Researcher: How does a small helical binder grip a patch where greasy side chains sit right beside charged ones? That is the problem posed by this site on the bacterial XisI protein.

The target sequence is: MDKLTRYREAVRRLVEEYAHQKPSSGEVDSYAMIDPERDHYVAMQTGWVNRHRVHGAFLHLDIINDKVWIQFNGTDQPIADELVAAGIPKSDIVLAEKPADLRPFTGYGVG

The starting minibinder is: SAAERFLRQMAEKLIELAREQGSPSARKLEAAAQNYLRTGDSAKLKATLKRLRNAPDLNYHVADLVELMIEHIEAMEAAANQ

Co-folded model of the target and the binder:
């Protein structure tokens, strides 16, 4: 199995696991929005917490040039560590929330 | 060592970003990074980084690098205790 197929499986599974966890309130829904042709894997949430609208991506992973980009981690979990545990080496993970000129210092990939 | 070489590169970057920002806390960080490049004293550098990590006059770019540098120095210290 080639590297890209393994990465796609791992990334999809991870995003779907987060997207399909039901929030305790019951007034917020979440679901995966995935474009497998373009390798965008997004967990979305939408609803209300009290008087506050909740709407947006809370986890966004892309695969770009055979590397997994953590575009946004709105979870309380260490997503980069979970990707490593799923078999993706640190050099193939890009912490996109860090400015590009600081990525060489993260111990992860630079893109 | 590779870890020390890496920290020197981070210190050079900190000098660059701190000069661009120019705030009082950024100038203190610049001076600490310059001292590290002259002395190799990573413990003194870490003390300054930790003291200033939450200074309100640091922009996010400098603050991000400060956190990365603290993490790297602590990893170096953990390895030295093995």
């Amino acid at each position: 199995m080639d590297k890209l197929t393994r990465y796609r499986e791992a990334v999809r599974r991870l995003v779907e696991e987060y997207a399909h966890q039901k929030p305790s309130s019951g007034e917020v829904d979440s679901y995966a929005m995935i474009d497998p042709e373009r390798d965008h894997y997004v967990a979305m949430q939408t609803g209300w917490v009290n008087r506050h609208r909740v709407h947006g991506a809370f986890l966004h992973l892309d695969i770009i040039n055979d590397k997994v980009w953590i575009q946004f981690n709105g979870t309380d979990q260490p997503i980069a560590d979970e990707l490593v545990a799923a078999g993706i080496p640190k050099s193939d993970i890009v912490l996109a929330e860090k400015p590009a000129d600081l990525r060489p210092f993260t111990g992860y990939g630079v893109g | 060592s590779a870890a020390e070489r890496f920290l020197r590169q981070m210190a050079e970057k900190l000098i660059e970003l701190a000069r661009e920002q120019g705030s009082p806390s950024a100038r203190k960080l610049e001076a600490a990074a310059q001292n590290y490049l002259r002395t190799g004293d990573s413990a003194k550098l870490k003390a300054t980084l930790k003291r200033l990590r939450n200074a309100p006059d640091l922009n996010y770019h400098v603050a991000d690098l400060v956190e990365l540098m603290i993490e790297h120095i602590e990893a170096m210290e953990a390895a030295a205790n093995q």

Modeller: Every structure here is predicted, and every verdict on binding is computed from those models, not measured. The target presents Glu97, Lys98 and Pro99 on a loop, then Asp101, Leu102, Pro104, Phe105 and Thr106 in a helical stretch.

On the binder's helix 1, Phe6 and Met10 rest against target Phe105, while Lys13 forms a salt bridge with Asp101 and lies along Asp101, Leu102 and Phe105. On helix 4, His61 meets target Pro99 and Leu102 and hydrogen-bonds to Asp101. Further along, binder Asp64 pairs with target Lys98, Leu65 touches Leu102, and Leu68 touches Thr106. This design is our first reference.

Researcher: What does D64T do?

Modeller: It brings a large predicted gain and becomes the reference. The salt bridge to target Lys98 goes, and threonine settles against Pro99 and Leu102. Binder Tyr60 also joins in, touching Pro99 and hydrogen-bonding to the Glu97 backbone. A compact, uncharged side chain seems to suit this nonpolar spot better than a carboxylate, which is costly to strip of water.

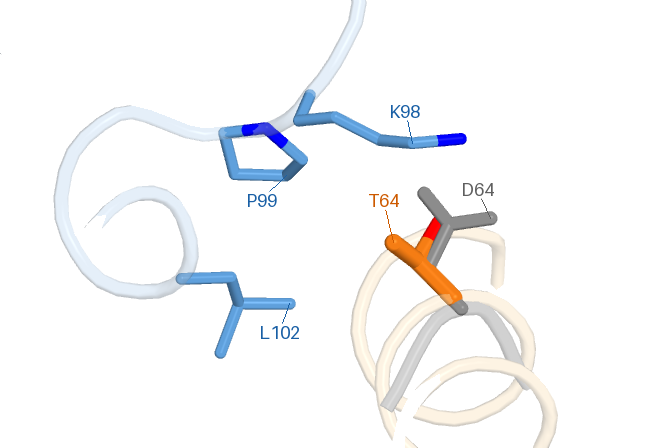
D64T is shown with the old side chain in gray, the new one in orange, and target Lys98, Pro99 and Leu102 in blue. Here and below, any dashes link polar atoms that lie close in one sampled model; the discussion ignores those that don't recur across predictions.

Researcher: And L68Y, a turn further along helix 4?

Modeller: That is predicted to be severely damaging. Leucine lies against target Thr106, but the tyrosine mutant cannot be placed reliably on the target, so there are no new contacts to interpret. A long, rigid ring may fit poorly here.

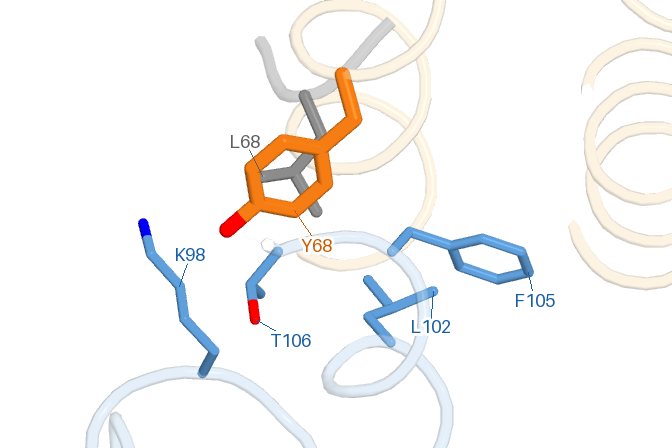
L68Y is shown with target Lys98, Leu102, Phe105 and Thr106.

Researcher: How does T64W fare?

Modeller: It is predicted to diminish binding sharply. Where threonine meets target Pro99 and Leu102, tryptophan spreads over Lys98, Leu102, Phe105 and Thr106, and the binder shifts. Its Gln9 reaches Phe105 and its Leu17 reaches Leu102, but Tyr60 loses its hold on the target loop and His61 loses its hydrogen bond. Binder Glu16 also ends up near the like-charged Asp101. The indole apparently makes room for itself at its neighbours' expense.

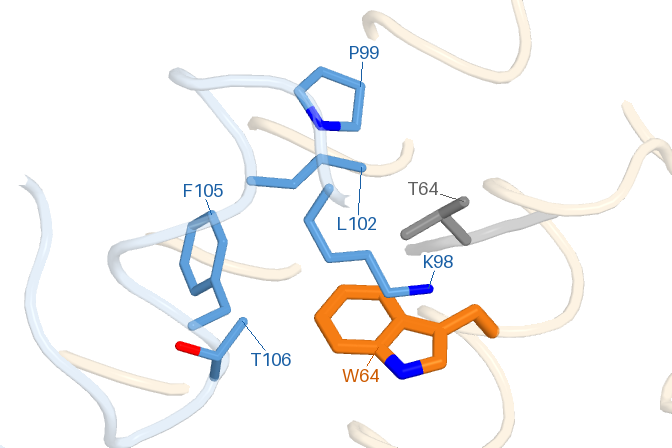
T64W appears among target Lys98, Pro99, Leu102, Phe105 and Thr106.

Researcher: What about L68W?

Modeller: The predicted loss is large. The reference has leucine seated on target Thr106, whereas this mutant yields no trustworthy bound arrangement. As with tyrosine, excess bulk is a plausible cause, though only an inference.

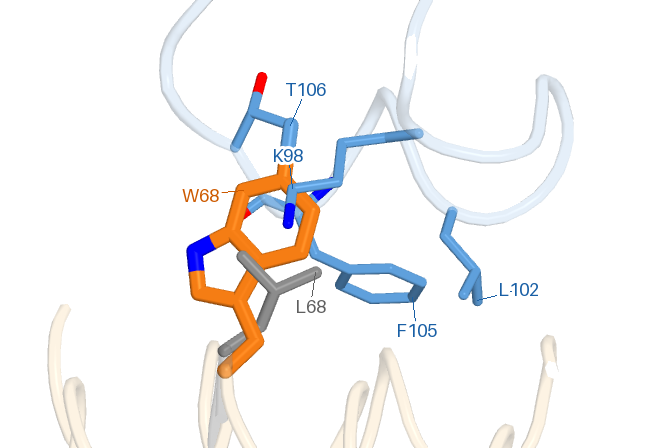
Target Lys98, Leu102, Phe105 and Thr106 are drawn around L68W.

Researcher: Over on helix 1, what comes of L17I?

Modeller: It is predicted to be advantageous, and joins D64T in the reference. Leucine only grazes target Asp101 and Leu102, and isoleucine grazes just Asp101. Binder Lys13 stops pressing against Asp101 but keeps its salt bridge. Branching closer to the backbone may adjust the local packing, but these contacts do not really explain the gain.

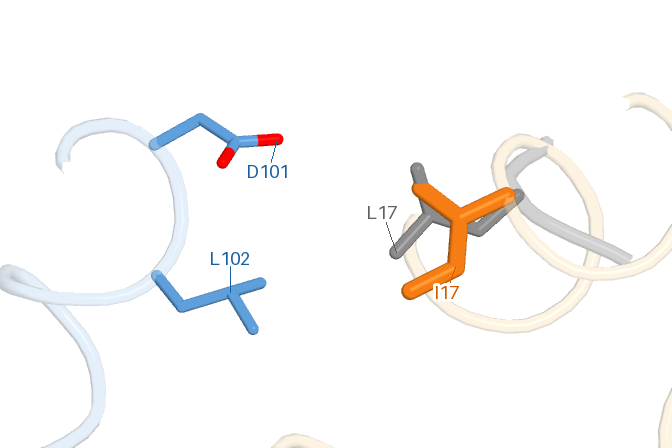
L17I is shown near target Asp101 and Leu102.

Researcher: What is the verdict on L68F?

Modeller: A predicted loss. Phenylalanine keeps leucine's contact with target Thr106 and adds Lys98, so touching more of the target is not enough. It costs less than tyrosine or tryptophan, which would fit a position that dislikes rings and copes best with the smallest.

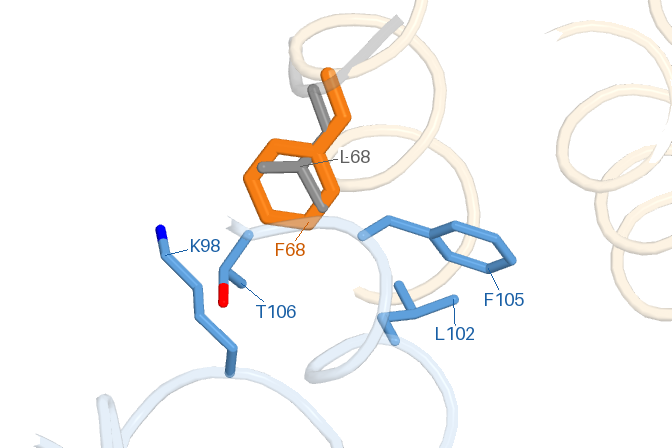
L68F appears with target Lys98, Leu102, Phe105 and Thr106.

Researcher: And H61S?

Modeller: This mutation is predicted to diminish binding. Histidine both covers target Pro99 and Leu102 and hydrogen-bonds to Asp101. Serine merely brushes the nonpolar pair and makes no such bond. It has a hydroxyl to offer, but is probably too short for either job.

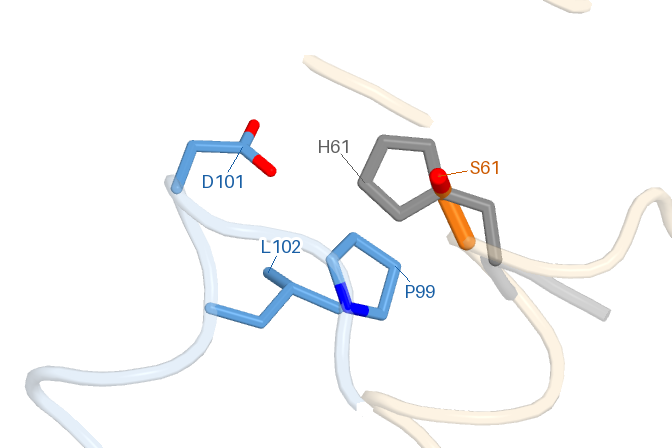
H61S is drawn beside target Pro99, Asp101 and Leu102.

Researcher: What happens with F6M?

Modeller: It is predicted to boost binding, so the reference now carries D64T+L17I+F6M. Both side chains lean on target Phe105, and the contacts alone do not separate them. A flexible methionine may mould itself to that ring more easily than another rigid ring can.

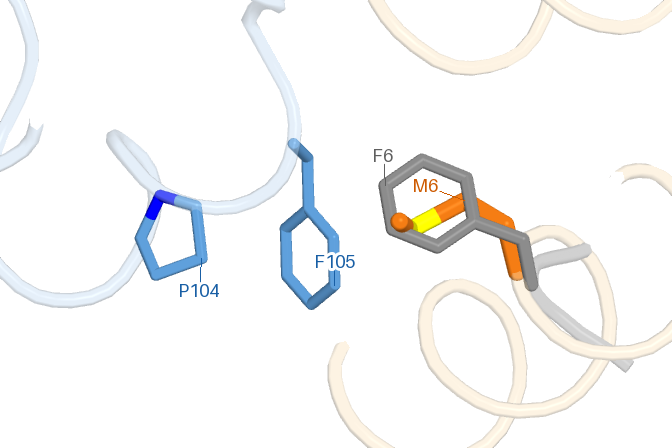
F6M is shown next to target Pro104 and Phe105.

Researcher: How about K13W?

Modeller: It is predicted to be damaging. Tryptophan hydrogen-bonds to target Asp101 and lies against it and Phe105, but lysine's salt bridge and Leu102 contact are gone. New contacts from binder His61 to Asp101 and from binder Leu65 to Phe105 do not make up the difference. A neutral donor seems a poor substitute for a positive charge here.

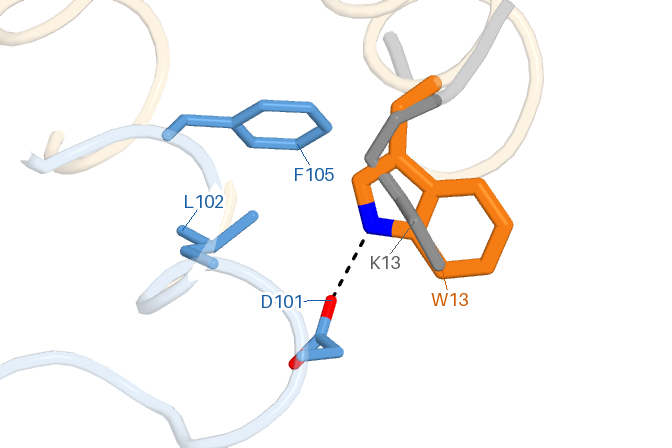
K13W appears alongside target Asp101, Leu102 and Phe105.

Researcher: What does H61F give?

Modeller: A heavy predicted loss. Phenylalanine retains only target Pro99, giving up histidine's contact with Leu102 and its hydrogen bond to Asp101. Taken with serine, this suggests that the position needs both a ring of modest size and a polar group for the carboxylate.

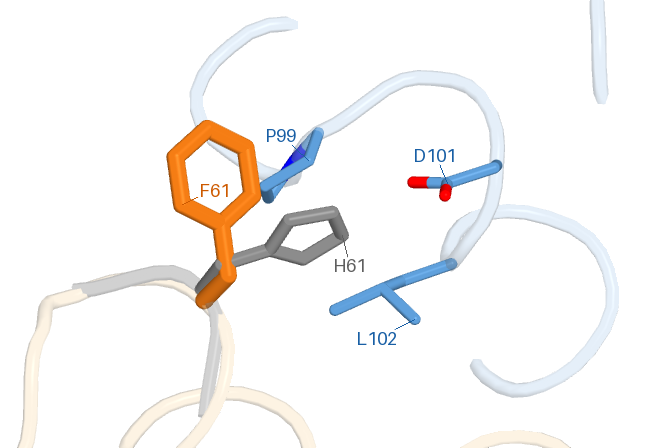
Target Pro99, Asp101 and Leu102 are drawn with H61F.

Researcher: And K13R?

Modeller: It is predicted to be tolerated, with no real change, so the reference keeps lysine. Arginine preserves the salt bridge to target Asp101 and the contact with Phe105. It lets go of Leu102, while binder Gln9 and Leu65 both reach Phe105. The charge appears to matter more than which side chain delivers it.

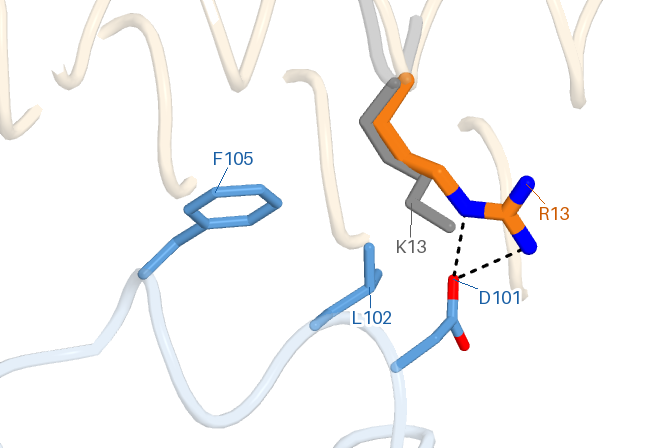
K13R is shown with target Asp101, Leu102 and Phe105.

Researcher: Where does T64V land?

Modeller: About level in predicted binding, and threonine stays. Valine has nearly the same shape, with a methyl in place of the hydroxyl. It keeps target Pro99 and Leu102 and also touches Lys98. That implies threonine's value lies in its small, branched shape, with the hydroxyl dispensable.

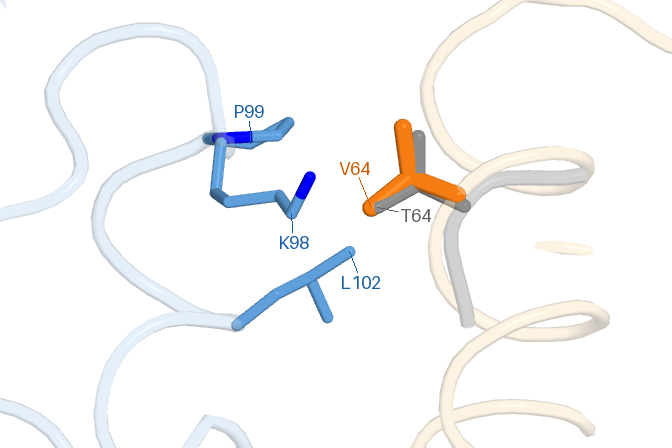
T64V is drawn beside target Lys98, Pro99 and Leu102.

Researcher: What about L65E?

Modeller: It is predicted to be highly damaging. Leucine makes a hydrophobic contact with target Leu102, and with glutamate there is no dependable model of the complex. Burying a charge against that leucine would probably be costly, although no new contacts are available to confirm the idea.

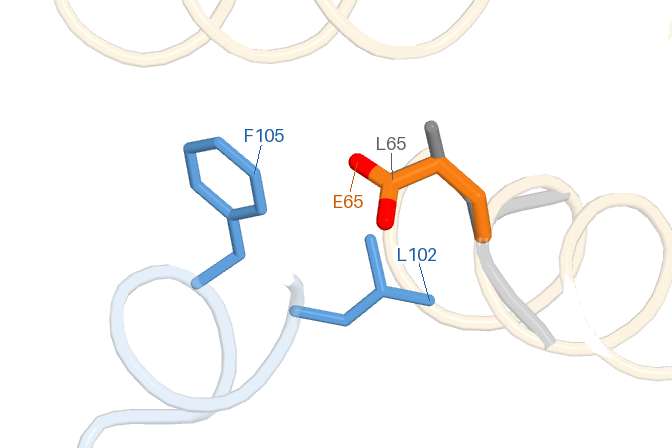
L65E, laid onto the reference's pose, is shown with target Leu102 and Phe105.

Researcher: How does T64D behave in the present reference?

Modeller: Restoring the starting residue gives a predicted loss. Aspartate touches target Lys98 and re-forms the salt bridge, but abandons Pro99 and Leu102. Binder Tyr60 also loses Pro99 and its hydrogen bond to the Glu97 backbone. This mirrors D64T, and suggests the ion pair is worth less than the close fit it displaces.

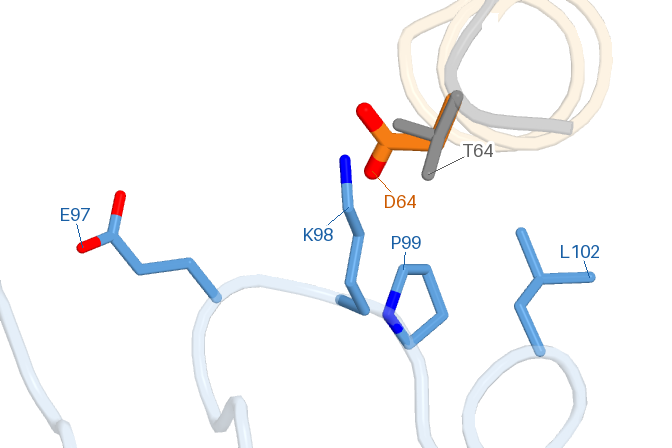
T64D appears with target Glu97, Lys98, Pro99 and Leu102.

Researcher: And K13F?

Modeller: Binding is predicted to diminish. Phenylalanine lies against target Asp101, Leu102 and Phe105, and binder Leu65 picks up Phe105, but lysine's salt bridge is lost. Both aromatic replacements fall short while arginine holds level, which points again to the charge.

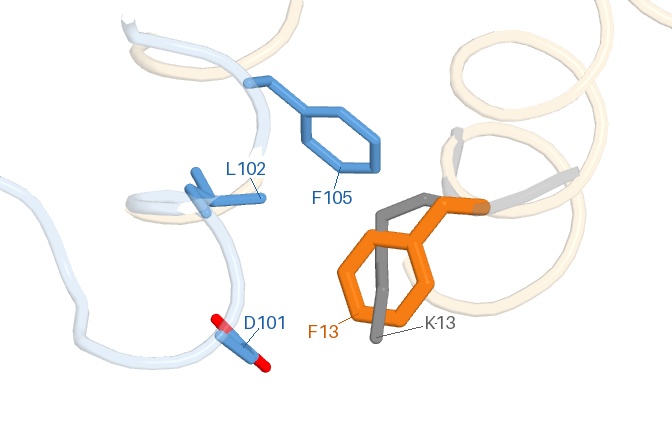
Target Asp101, Leu102 and Phe105 are shown around K13F.

Researcher: What comes of M6L?

Modeller: Leucine is predicted to be tolerated, about equal to methionine, which remains in the reference. Each rests on target Phe105. The sulfur therefore looks inessential, and what the two share is a medium-sized hydrophobic chain without a ring.

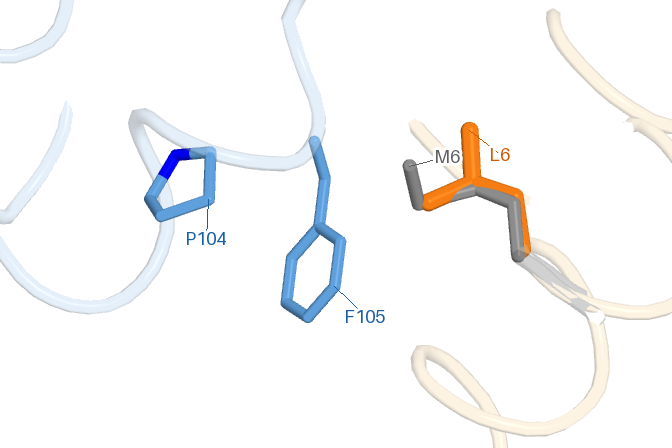
M6L is drawn near target Pro104 and Phe105.

Researcher: How does L65F do?

Modeller: This mutation is predicted to be damaging. The ring keeps leucine's contact with target Leu102 and adds Phe105, and binder Lys13 presses on Asp101 again. However, binder Thr64 loses touch with Leu102. The larger side chain may disturb its neighbour's fit.

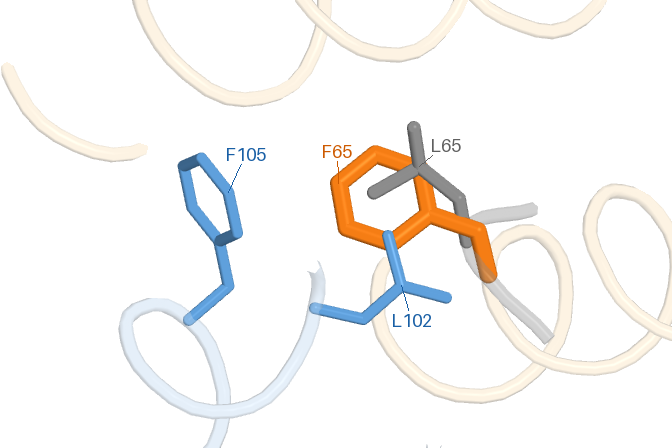
L65F is shown beside target Leu102 and Phe105.

Researcher: And L68T?

Modeller: It brings a steep predicted loss. Threonine hydrogen-bonds to target Lys98 and touches Phe105, and binder Thr64 also meets Lys98, but leucine's contact with Thr106 disappears. Since a small polar residue and the larger aromatics all fall short, leucine's particular size and nonpolar shape seem to matter.

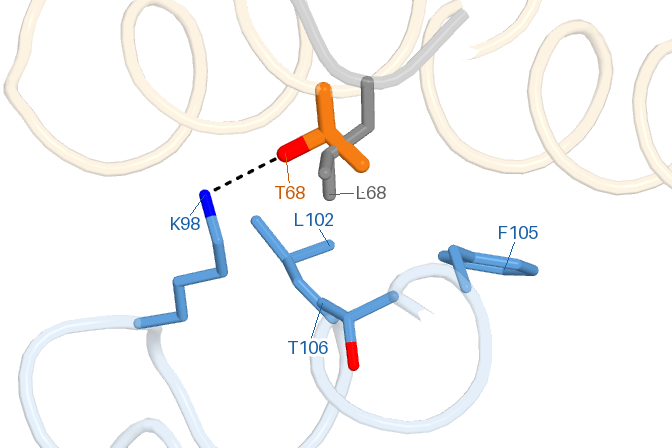
L68T appears among target Lys98, Leu102, Phe105 and Thr106.

Researcher: Which design comes out best overall?

Modeller: The one carrying F6M+L17I+D64T, with a large predicted gain over the start and a confidently modelled interface.

Its sequence is: SAAERMLRQMAEKLIEIAREQGSPSARKLEAAAQNYLRTGDSAKLKATLKRLRNAPDLNYHVATLVELMIEHIEAMEAAANQ

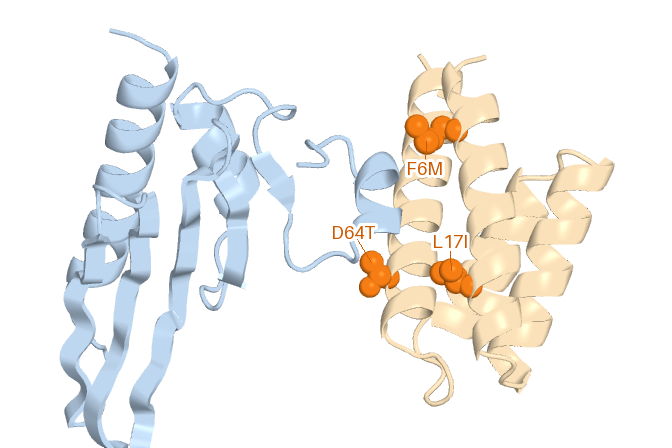
The whole final complex is shown with the target in pale blue, the binder in pale orange, and the side chains of F6M+L17I+D64T as orange spheres.

Researcher: So what does this target want from a binder?

Modeller: The predictions favor a snug nonpolar cover over target Pro99, Leu102 and Phe105, with polar partners for Asp101. On the binder's helix 1, that means methionine or leucine at position 6, joining Met10 against Phe105, and lysine or arginine at 13 for the salt bridge. Isoleucine is preferred to leucine at 17, for unclear reasons.

On helix 4, they favor histidine at 61, which combines packing with a hydrogen bond, and a small branched residue at 64, threonine or valine, alongside which Tyr60 holds the target loop. Leucine is the best of the residues tried at both 65 and 68.

They disfavor aromatic replacements at binder positions 13, 64, 65 and 68, serine or phenylalanine at 61, threonine at 68, and acidic residues at 64 or 65. In these models, an added contact or salt bridge is a poor trade when it costs the fit of the residues around it.